User: The target is a bacterial group I intron-associated PD-(D/E)XK endonuclease.

Target sequence: MDWQTVELLGYTHYSSQGFTILTALVRNDGYDFVAEKDGDFIRVNVKCAGLKDKTNPDSWCISEASGSKVCASRNGRAKKSKVDVYLTYLPQHGRFLELPGDFFDGSVSKSKRIPKHFLK

Starting nanobody, numbered sequentially along the chain: QVQLQESGGGLVQPGGSLRLSCAASGFTFFLYLMSWVRQAPGEGREWVSSIMSLSGTAYYADSVKGRFTIARDNVKNTLYLLMDSLKSDDTAVYYCARFSITGDDIYDSWGQGTQVTVSS

Co-folded model of the target and the binder:
């Protein structure tokens, strides 16, 4: 699944819930879009979970790194800016998780496992 | 500073109902995935339920599906657990926890817990 498709699914995820989707005319490398509802502006970065080890079904991970992982997310070296939510697509389940923007804070690893109870 | 305060526990008969509350302060509550985790006497902590920050999508352990309902009020900064059809196996201290991986745990903030006792 390419990154364009995952990003469009992310738009739909929030727009179907009554959020207005705002995209920058001038690109910001910190987040992919803003979801707005009732005056709240949420900076969203879309991620796609990937298997760190294809032989281990519990090895679903996401990466803070500026490069893509499994799904065709943006490849870049730009500094991560302010993100409120990492909207994370689970390809085998066809759904999103909403992970907090500080999900990677304090981590020395560029990749973090997704807790198993969200993989069912 | 992050503060989580659980309430609503107590003694109840099998088949009874309780509503737990968790008052949150010191952080932007509506951006965080929140969870209920319980610990029975002499046992480890058991994940019970989680709720997504924006979509409100709920996840449940198999042992509580169909009986418990997690909910949140992002205006009041309060997390809820509506517990129906209680069984003796549900006897535990119930903790409210904020999802964020820092160090060894996927939760970085915990409440003090509220005791739920189901006895015939």
């Amino acid at each position: 699944m390419d990154w364009q498709t995952v990003e469009l699914l992310g738009y739909t995820h929030y727009s179907s819930q009554g959020f207005t989707i705002l995209t920058a005319l001038v690109r910001n490398d910190g987040y992919d879009f803003v979801a707005e509802k009732d005056g709240d502006f949420i900076r969203v970065n879309v991620k796609c979970a990937g298997l760190k080890d294809k032989t281990n079904p519990d090895s679903w991970c996401i990466s803070e790194a500026s490069g893509s992982k499994v799904c065709a997310s943006r490849n870049g070296r730009a500094k991560k800016s302010k993100v409120d939510v990492y909207l994370t697509y689970l390809p085998q389940h066809g759904r999103f998780l909403e992970l907090p923007g500080d999900f990677f804070d304090g981590s020395v690893s560029k990749s973090k496992r997704i807790p198993k109870h969200f993989l069912k | 500073q992050v503060q989580l305060q659980e309430s609503g526990g107590g003694l109840v008969q099998p088949g009874g109902s309780l509503r737990l509350s968790c008052a949150a302060s010191g952080f932007t509550f509506f951006l965080y995935l929140m969870s209920w985790v319980r610990q029975a006497p002499g046992e480890g902590r058991e994940w019970v339920s989680s709720i997504m920050s924006l979509s409100g999508t709920a996840y449940y352990a198999d042992s509580v599906k169909g009986r418990f309902t997690i909910a949140r009020d992002n205006v009041k900064n309060t997390l809820y657990l509506l517990m129906d059809s209680l069984k003796s196996d549900d006897t535990a201290v119930y903790y409210c926890a904020r999802f964020s991986i820092t160090g060894d745990d996927i939760y970085d903030s915990w409440g003090q817990g509220t005791q739920v006792t189901v006895s015939s």

All structures and outcomes here are computed predictions, not measurements.

In the first step, is the S53Y/I101Q variant predicted to bind more strongly or weakly than the starting design?

Model: More weakly, so the start is kept. The binder's S53 hydrogen-bonds through its backbone to target E98, and I101 rests against target F103 and K112. The variant cannot be placed reliably, so its contacts offer no explanation.

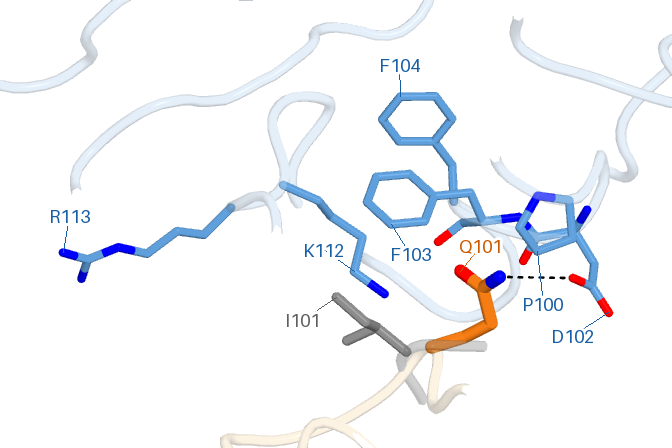
I101Q near target F103 and K112, with the old side chain gray, the new one orange and target residues blue. Each close-up shows one of several predicted models, with close polar atoms joined by dashes; the text goes by what most predictions agree on, which may be fewer bonds.

User: Does predicted binding survive T57I/I101F intact?

Model: Yes, and it improves, so both substitutions carry forward. In CDR3, F101 keeps the contacts with target F103 and K112 and adds P115, though the backbone hydrogen bond to K112 drops out. In CDR2, I57 grazes target H13, where threonine had no consistent partner. The ring may cover its patch better, but neither change is tested alone.

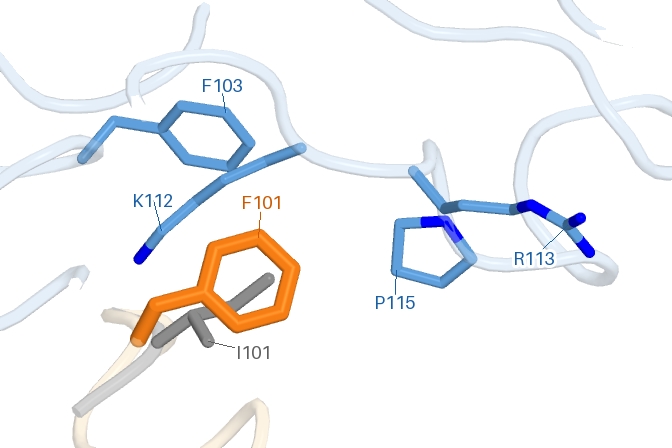
I101F beside target F103, K112 and P115.

User: In the model, does M52N tighten or loosen the complex?

Model: It tightens the complex and is kept. Like methionine, this CDR2 asparagine lies against target L97 and E98, but it also hydrogen-bonds to the backbone of F96 and E98. A short amide seems well suited to that exposed strand. Elsewhere, binder S53 gains a hydrogen bond to target E98, while binder Y59 loses one to target R95.

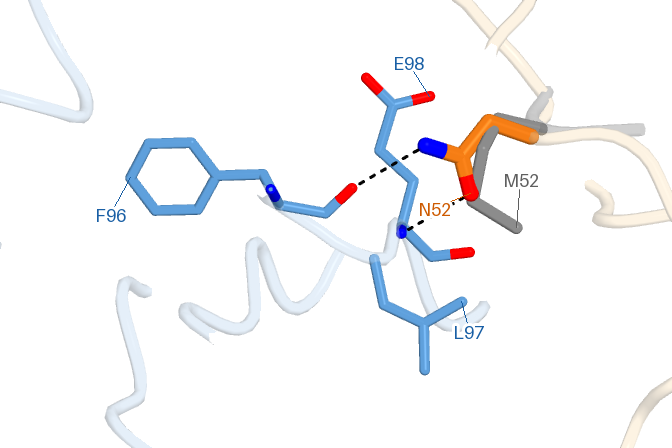
M52N beside target F96, L97 and E98.

User: Is L31Y expected to give a stronger or weaker binder than the best design so far?

Model: Weaker, so L31 stays. This CDR1 leucine sits against target I42 and D84. Tyrosine adds a hydrogen bond to D84 but leaves I42, which suggests the nonpolar contact is worth more.

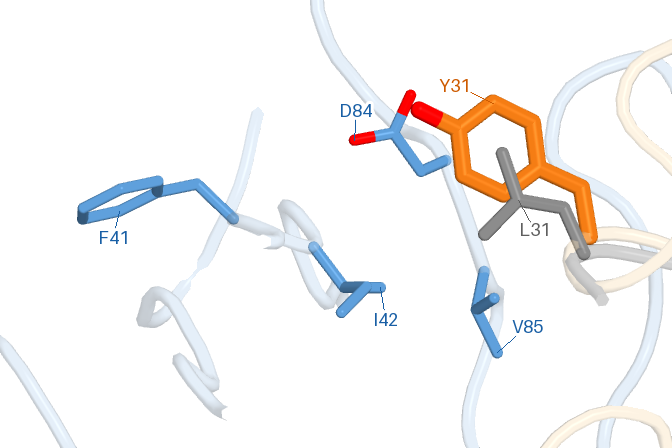
L31Y near target I42 and D84.

User: Does modelled binding hold up under F30R/Y59F?

Model: Yes, it improves, and both are adopted. In CDR1, R30 gives up phenylalanine's contact with target I42 but forms a salt bridge with D40. In CDR2, F59 touches target R95, L97 and F118 just as tyrosine did. The charge pair is a plausible cause, though it is not isolated.

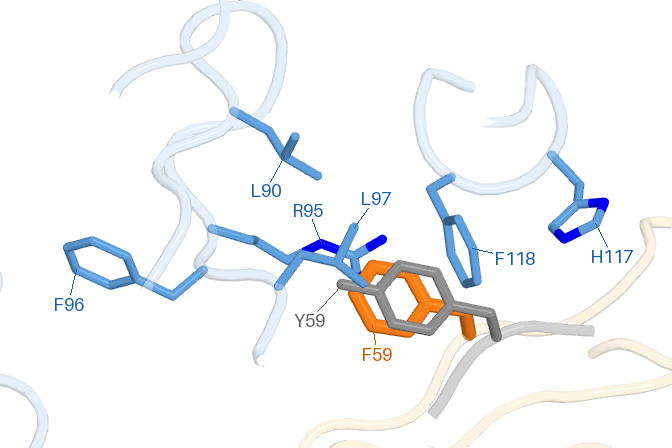
Y59F among target R95, L97 and F118.

User: Does A58P/F59Y/I106E make the computed complex tighter or looser?

Model: Tighter, and this becomes the best design so far. The restored Y59 adds contact with target H93 and a hydrogen bond to the F96 backbone. In CDR3, E106 stays against target P115 and gains a hydrogen bond to H117. P58, like alanine, only brushes target R95. Either new bond could help, but the credit cannot be divided.

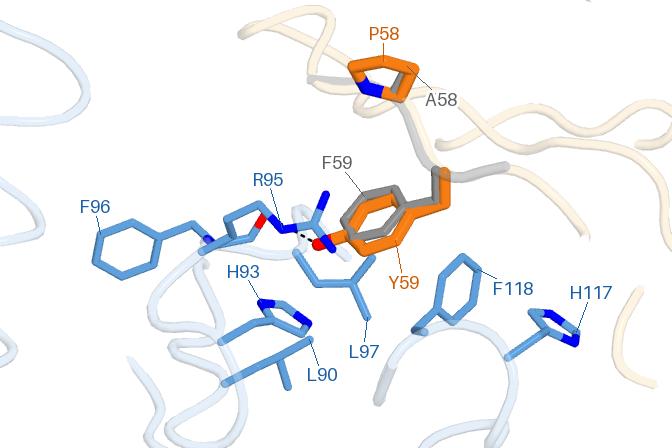
F59Y and A58P near target H93, R95, F96 and L97.

User: Is R30F/P58Y predicted to be a stronger or weaker binder?

Model: Much weaker, and it is discarded. No trustworthy arrangement of the complex emerges. Phenylalanine cannot reproduce R30's salt bridge with target D40, and tyrosine adds bulk where P58 skims target R95, but their roles in the loss remain guesses.

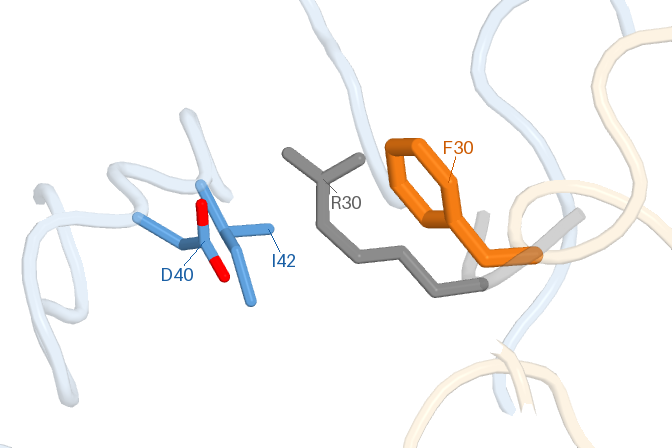
R30F near target D40 and I42.

User: Does binding come through L31V/L54Q intact in the prediction?

Model: No, it weakens, so both leucines stay. V31 touches target V85 instead of I42 and D84. In CDR2, Q54 still meets target Y14 and I42, but a polar amide may suit those hydrophobic neighbours less well. The binder also loses R30's salt bridge with target D40 and a hydrogen bond from S55 to target E98.

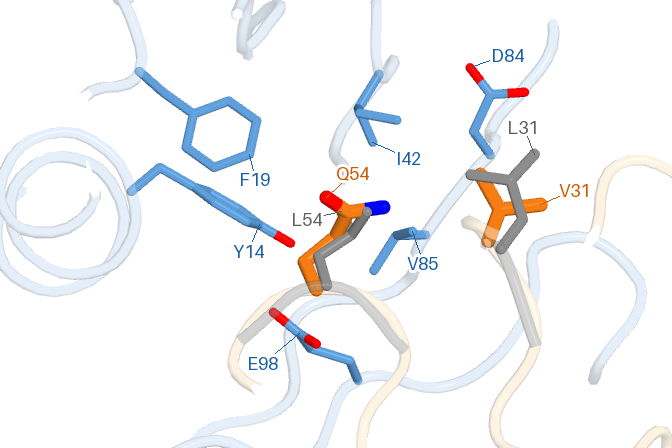
L54Q and L31V near target Y14, I42, D84 and V85.

User: In the model, does Y32H/L54G tighten or loosen the complex?

Model: It loosens it greatly, and neither is kept. In CDR1, H32 remains against target P100 but loses tyrosine's contact and hydrogen bond with D102. G54 keeps the backbone bond to target E98 but has no side chain to cover Y14 and I42. Both losses may contribute.

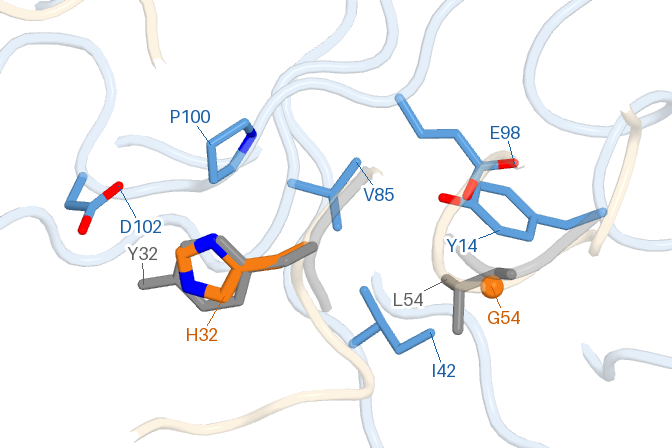
L54G and Y32H near target Y14, I42, P100 and D102.

User: Should we expect stronger or weaker binding from R30Q/S50V/L54Y?

Model: Weaker, so all three are dropped. Q30 loses the salt bridge with target D40, Y54 trades target Y14 for V85 and E98, and V50 touches target F118 as serine did. The nanobody shifts, bringing its S55 to target H13 and Y14 while its L31 leaves target I42 and D84 and its Y32 leaves target P100. The larger ring may not fit the original arrangement.

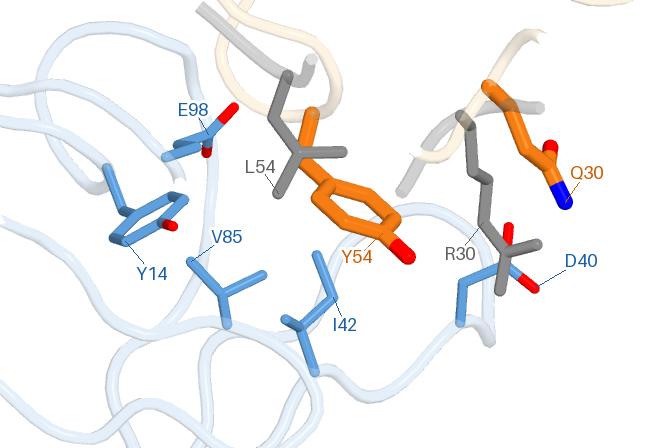
L54Y and R30Q near target Y14, D40, I42 and V85.

User: Does predicted binding withstand L33I/S53K?

Model: No, it weakens sharply, and the pair is set aside. In the best design so far, L33 lies on target L97 and F118, and S53 bonds to target E98 through both backbone and side chain. Lysine might be too long for that spot despite its complementary charge, but the variant's structure is too uncertain to tell.

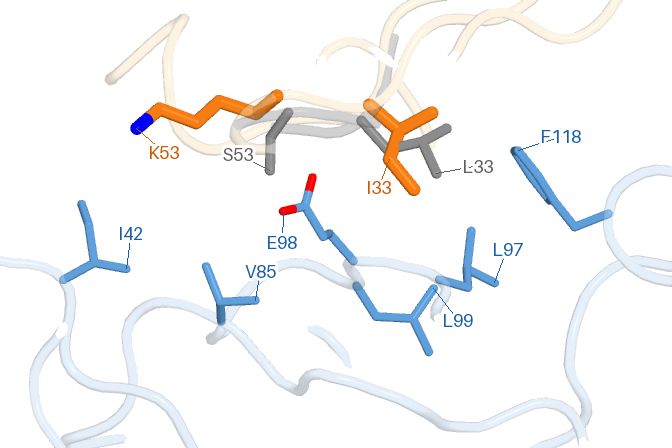
S53K and L33I near target L97, E98 and F118.

User: Is the modelled complex tighter or looser with Y32D/R98K?

Model: Looser, so neither carries forward. D32 still touches target P100, but it replaces the hydrogen bond to target D102 with a nearby negative charge, which probably repels. The binder's K98 just reaches D102, where arginine had no steady contact. New contacts from binder F101 and Y107 come with losses at R30, Y59 and F99.

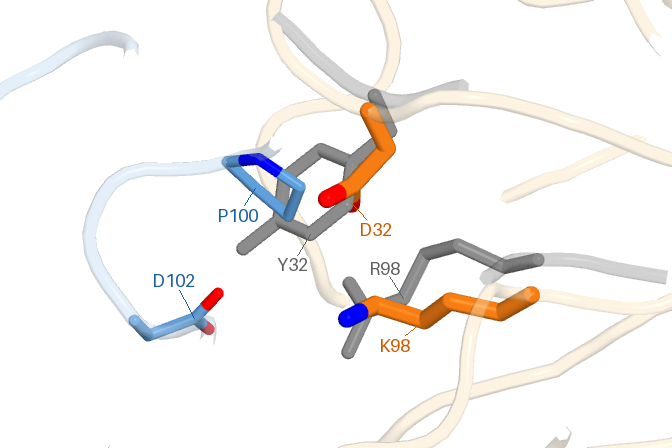
Y32D and R98K beside target P100 and D102.

User: Is Y32P a stronger or weaker binder in the prediction?

Model: Far weaker, so Y32 stays. There is no dependable structure to inspect. Proline lacks the aromatic ring and hydroxyl that engage target P100 and D102, and it may also distort CDR1.

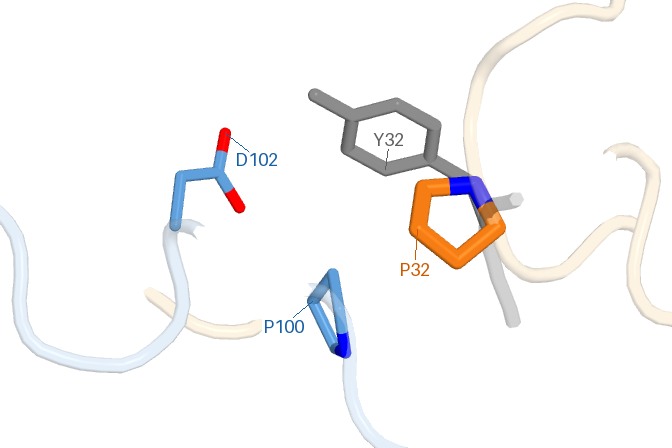
Y32P near target P100 and D102.

User: Does computed binding survive R30Q/L54Y intact?

Model: No, it falls steeply, and the pair is rejected. Q30 again loses target D40, Y54 exchanges target Y14 for V85, and binder L31 comes away from target I42. The same pair does less harm alongside S50V, so valine appears to cushion it, although position 50's own contacts do not show why.

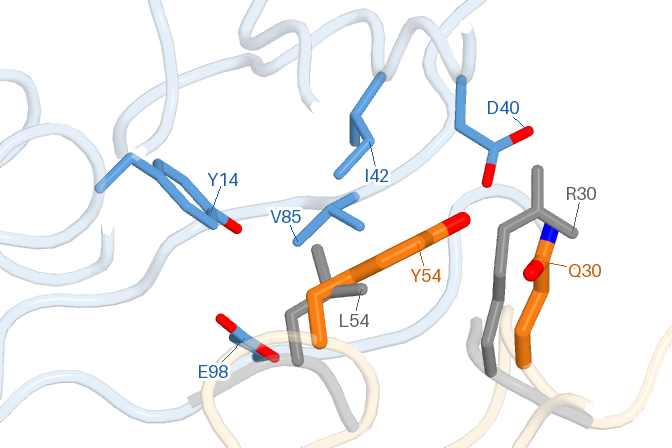
L54Y and R30Q among target Y14, D40, I42 and V85.

User: Does Y59D tighten or loosen the predicted complex?

Model: It loosens it, so Y59 remains. Aspartate forms salt bridges with target R95 and K120, but forfeits the ring's contacts with H93, L97 and F118 and the hydrogen bond to the F96 backbone. Since both phenylalanine and tyrosine appear here in improved designs, aromatic coverage seems to matter more than charge pairing.

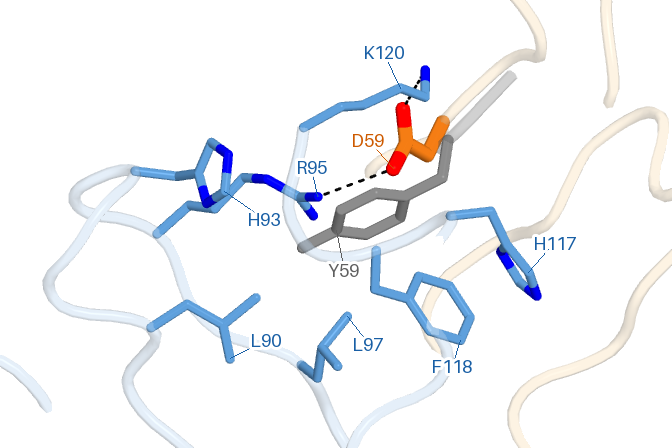
Y59D near target R95, L97, F118 and K120.

User: Is S100N expected to bind more strongly or weakly than the best design so far?

Model: Neither, it is about on par, and S100 is retained. This CDR3 serine only skims target D102 and F103, while asparagine rests on target P100 and hydrogen-bonds to D102. Contacts lost at binder L33, Y59 and F99 may offset that gain.

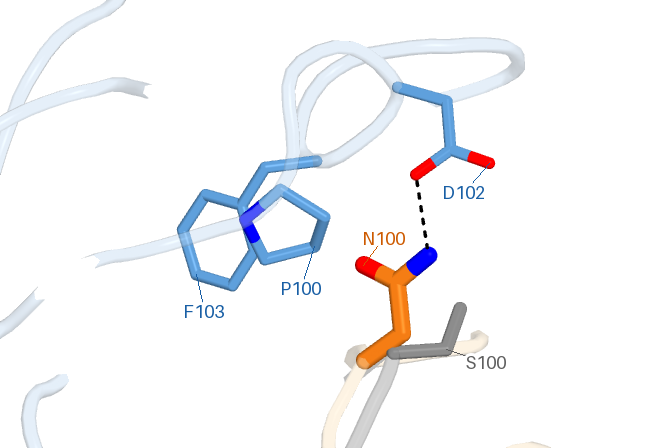
S100N beside target P100, D102 and F103.

User: Does modelled binding hold up under S53H/E106K?

Model: No, it weakens severely, and both are dropped. The substitutions remove side chains that hydrogen-bond to target E98 and H117, and the model cannot settle where the variant sits. Every larger residue tried at binder position 53 accompanies such uncertainty, suggesting limited room, though each comes with a second substitution.

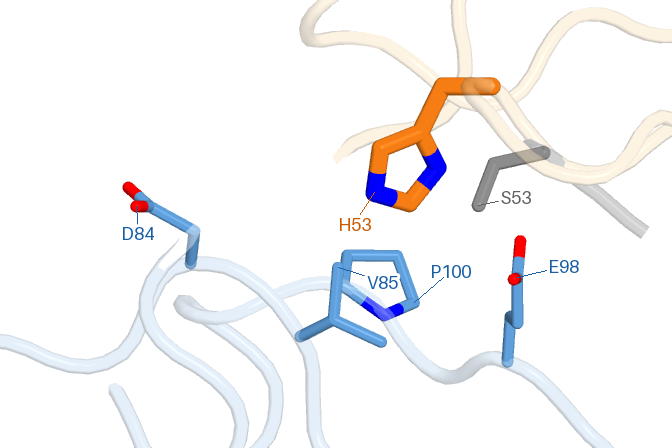
S53H near target V85, E98 and P100.

User: In the model, does F101W tighten or loosen the complex?

Model: Neither; it is about as tight as before, so F101 stays. Both rings lie against target F103, K112 and P115, and in this background both residues make a backbone hydrogen bond to K112. Tryptophan adds a bond to the target's R113 backbone without evident benefit, perhaps because phenylalanine already covers the patch adequately.

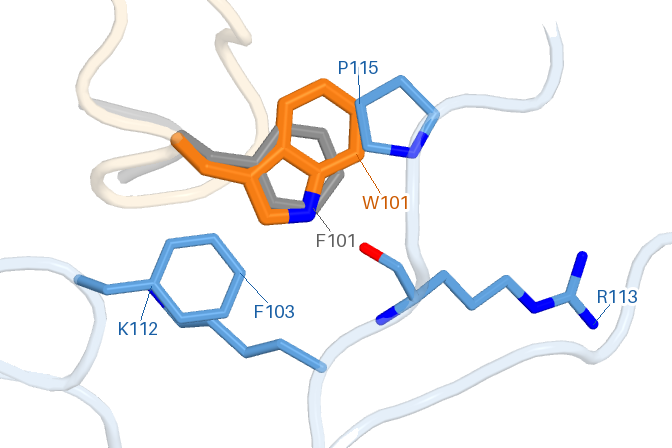
F101W among target F103, K112, R113 and P115.

User: Is S55A/Y59H predicted to be stronger or weaker?

Model: Much weaker, so neither is adopted. Alanine removes the S55 hydroxyl that bonds to target E98, and histidine offers a smaller, more polar ring to target L97 and F118. Either could hurt, but the variant's placement is too doubtful to show which.

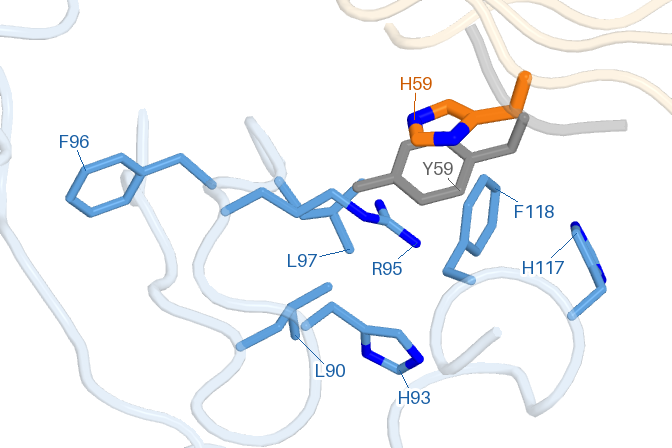
Y59H near target R95, F96, L97 and F118.

User: Which design is best overall?

Model: The one from step six, carrying F30R/M52N/T57I/A58P/I101F/I106E. It is predicted to bind far better than the start, with a confidently modelled interface.

Final sequence: QVQLQESGGGLVQPGGSLRLSCAASGFTFRLYLMSWVRQAPGEGREWVSSINSLSGIPYYADSVKGRFTIARDNVKNTLYLLMDSLKSDDTAVYYCARFSFTGDDEYDSWGQGTQVTVSS

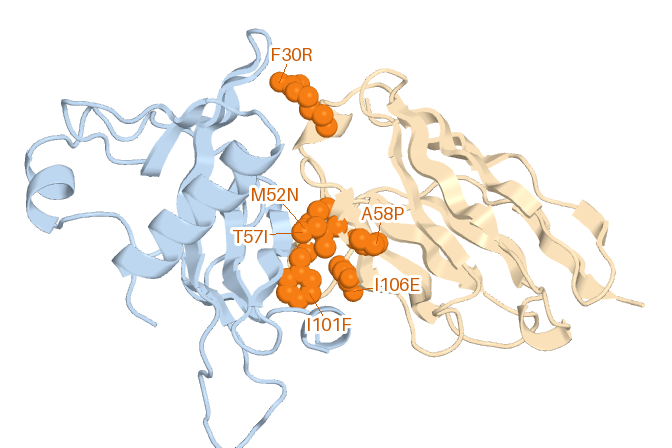
The whole final complex, with the target pale blue, the binder pale orange and side chains that differ from the start as orange spheres.

User: What does this target want from a binder?

Model: The predictions favor short polar CDR2 side chains along the target strand from F96 to E98. Binder N52, S53 and S55 all hydrogen-bond there, and M52N is the only retained substitution shown to help alone.

Around them, they favor hydrophobic cover: leucines at binder positions 31 and 54 against target I42, an aromatic ring at 59 over target L97 and F118, and phenylalanine or tryptophan at 101 against target F103, K112 and P115. Binder L33, W47 and F99 extend this surface.

Polar partners complete the modelled interface, with binder Y32 bonding to target D102, R30 to target D40 and E106 to target H117. Support for the last two comes only from combined substitutions, as it does for I57 and P58.

The predictions argue against tyrosine at binder position 31, aspartate or proline at 32 and aspartate at 59, and less directly against enlarging S53 or replacing L54. A new hydrogen bond or salt bridge tends to be favored when the existing hydrophobic packing is largely preserved.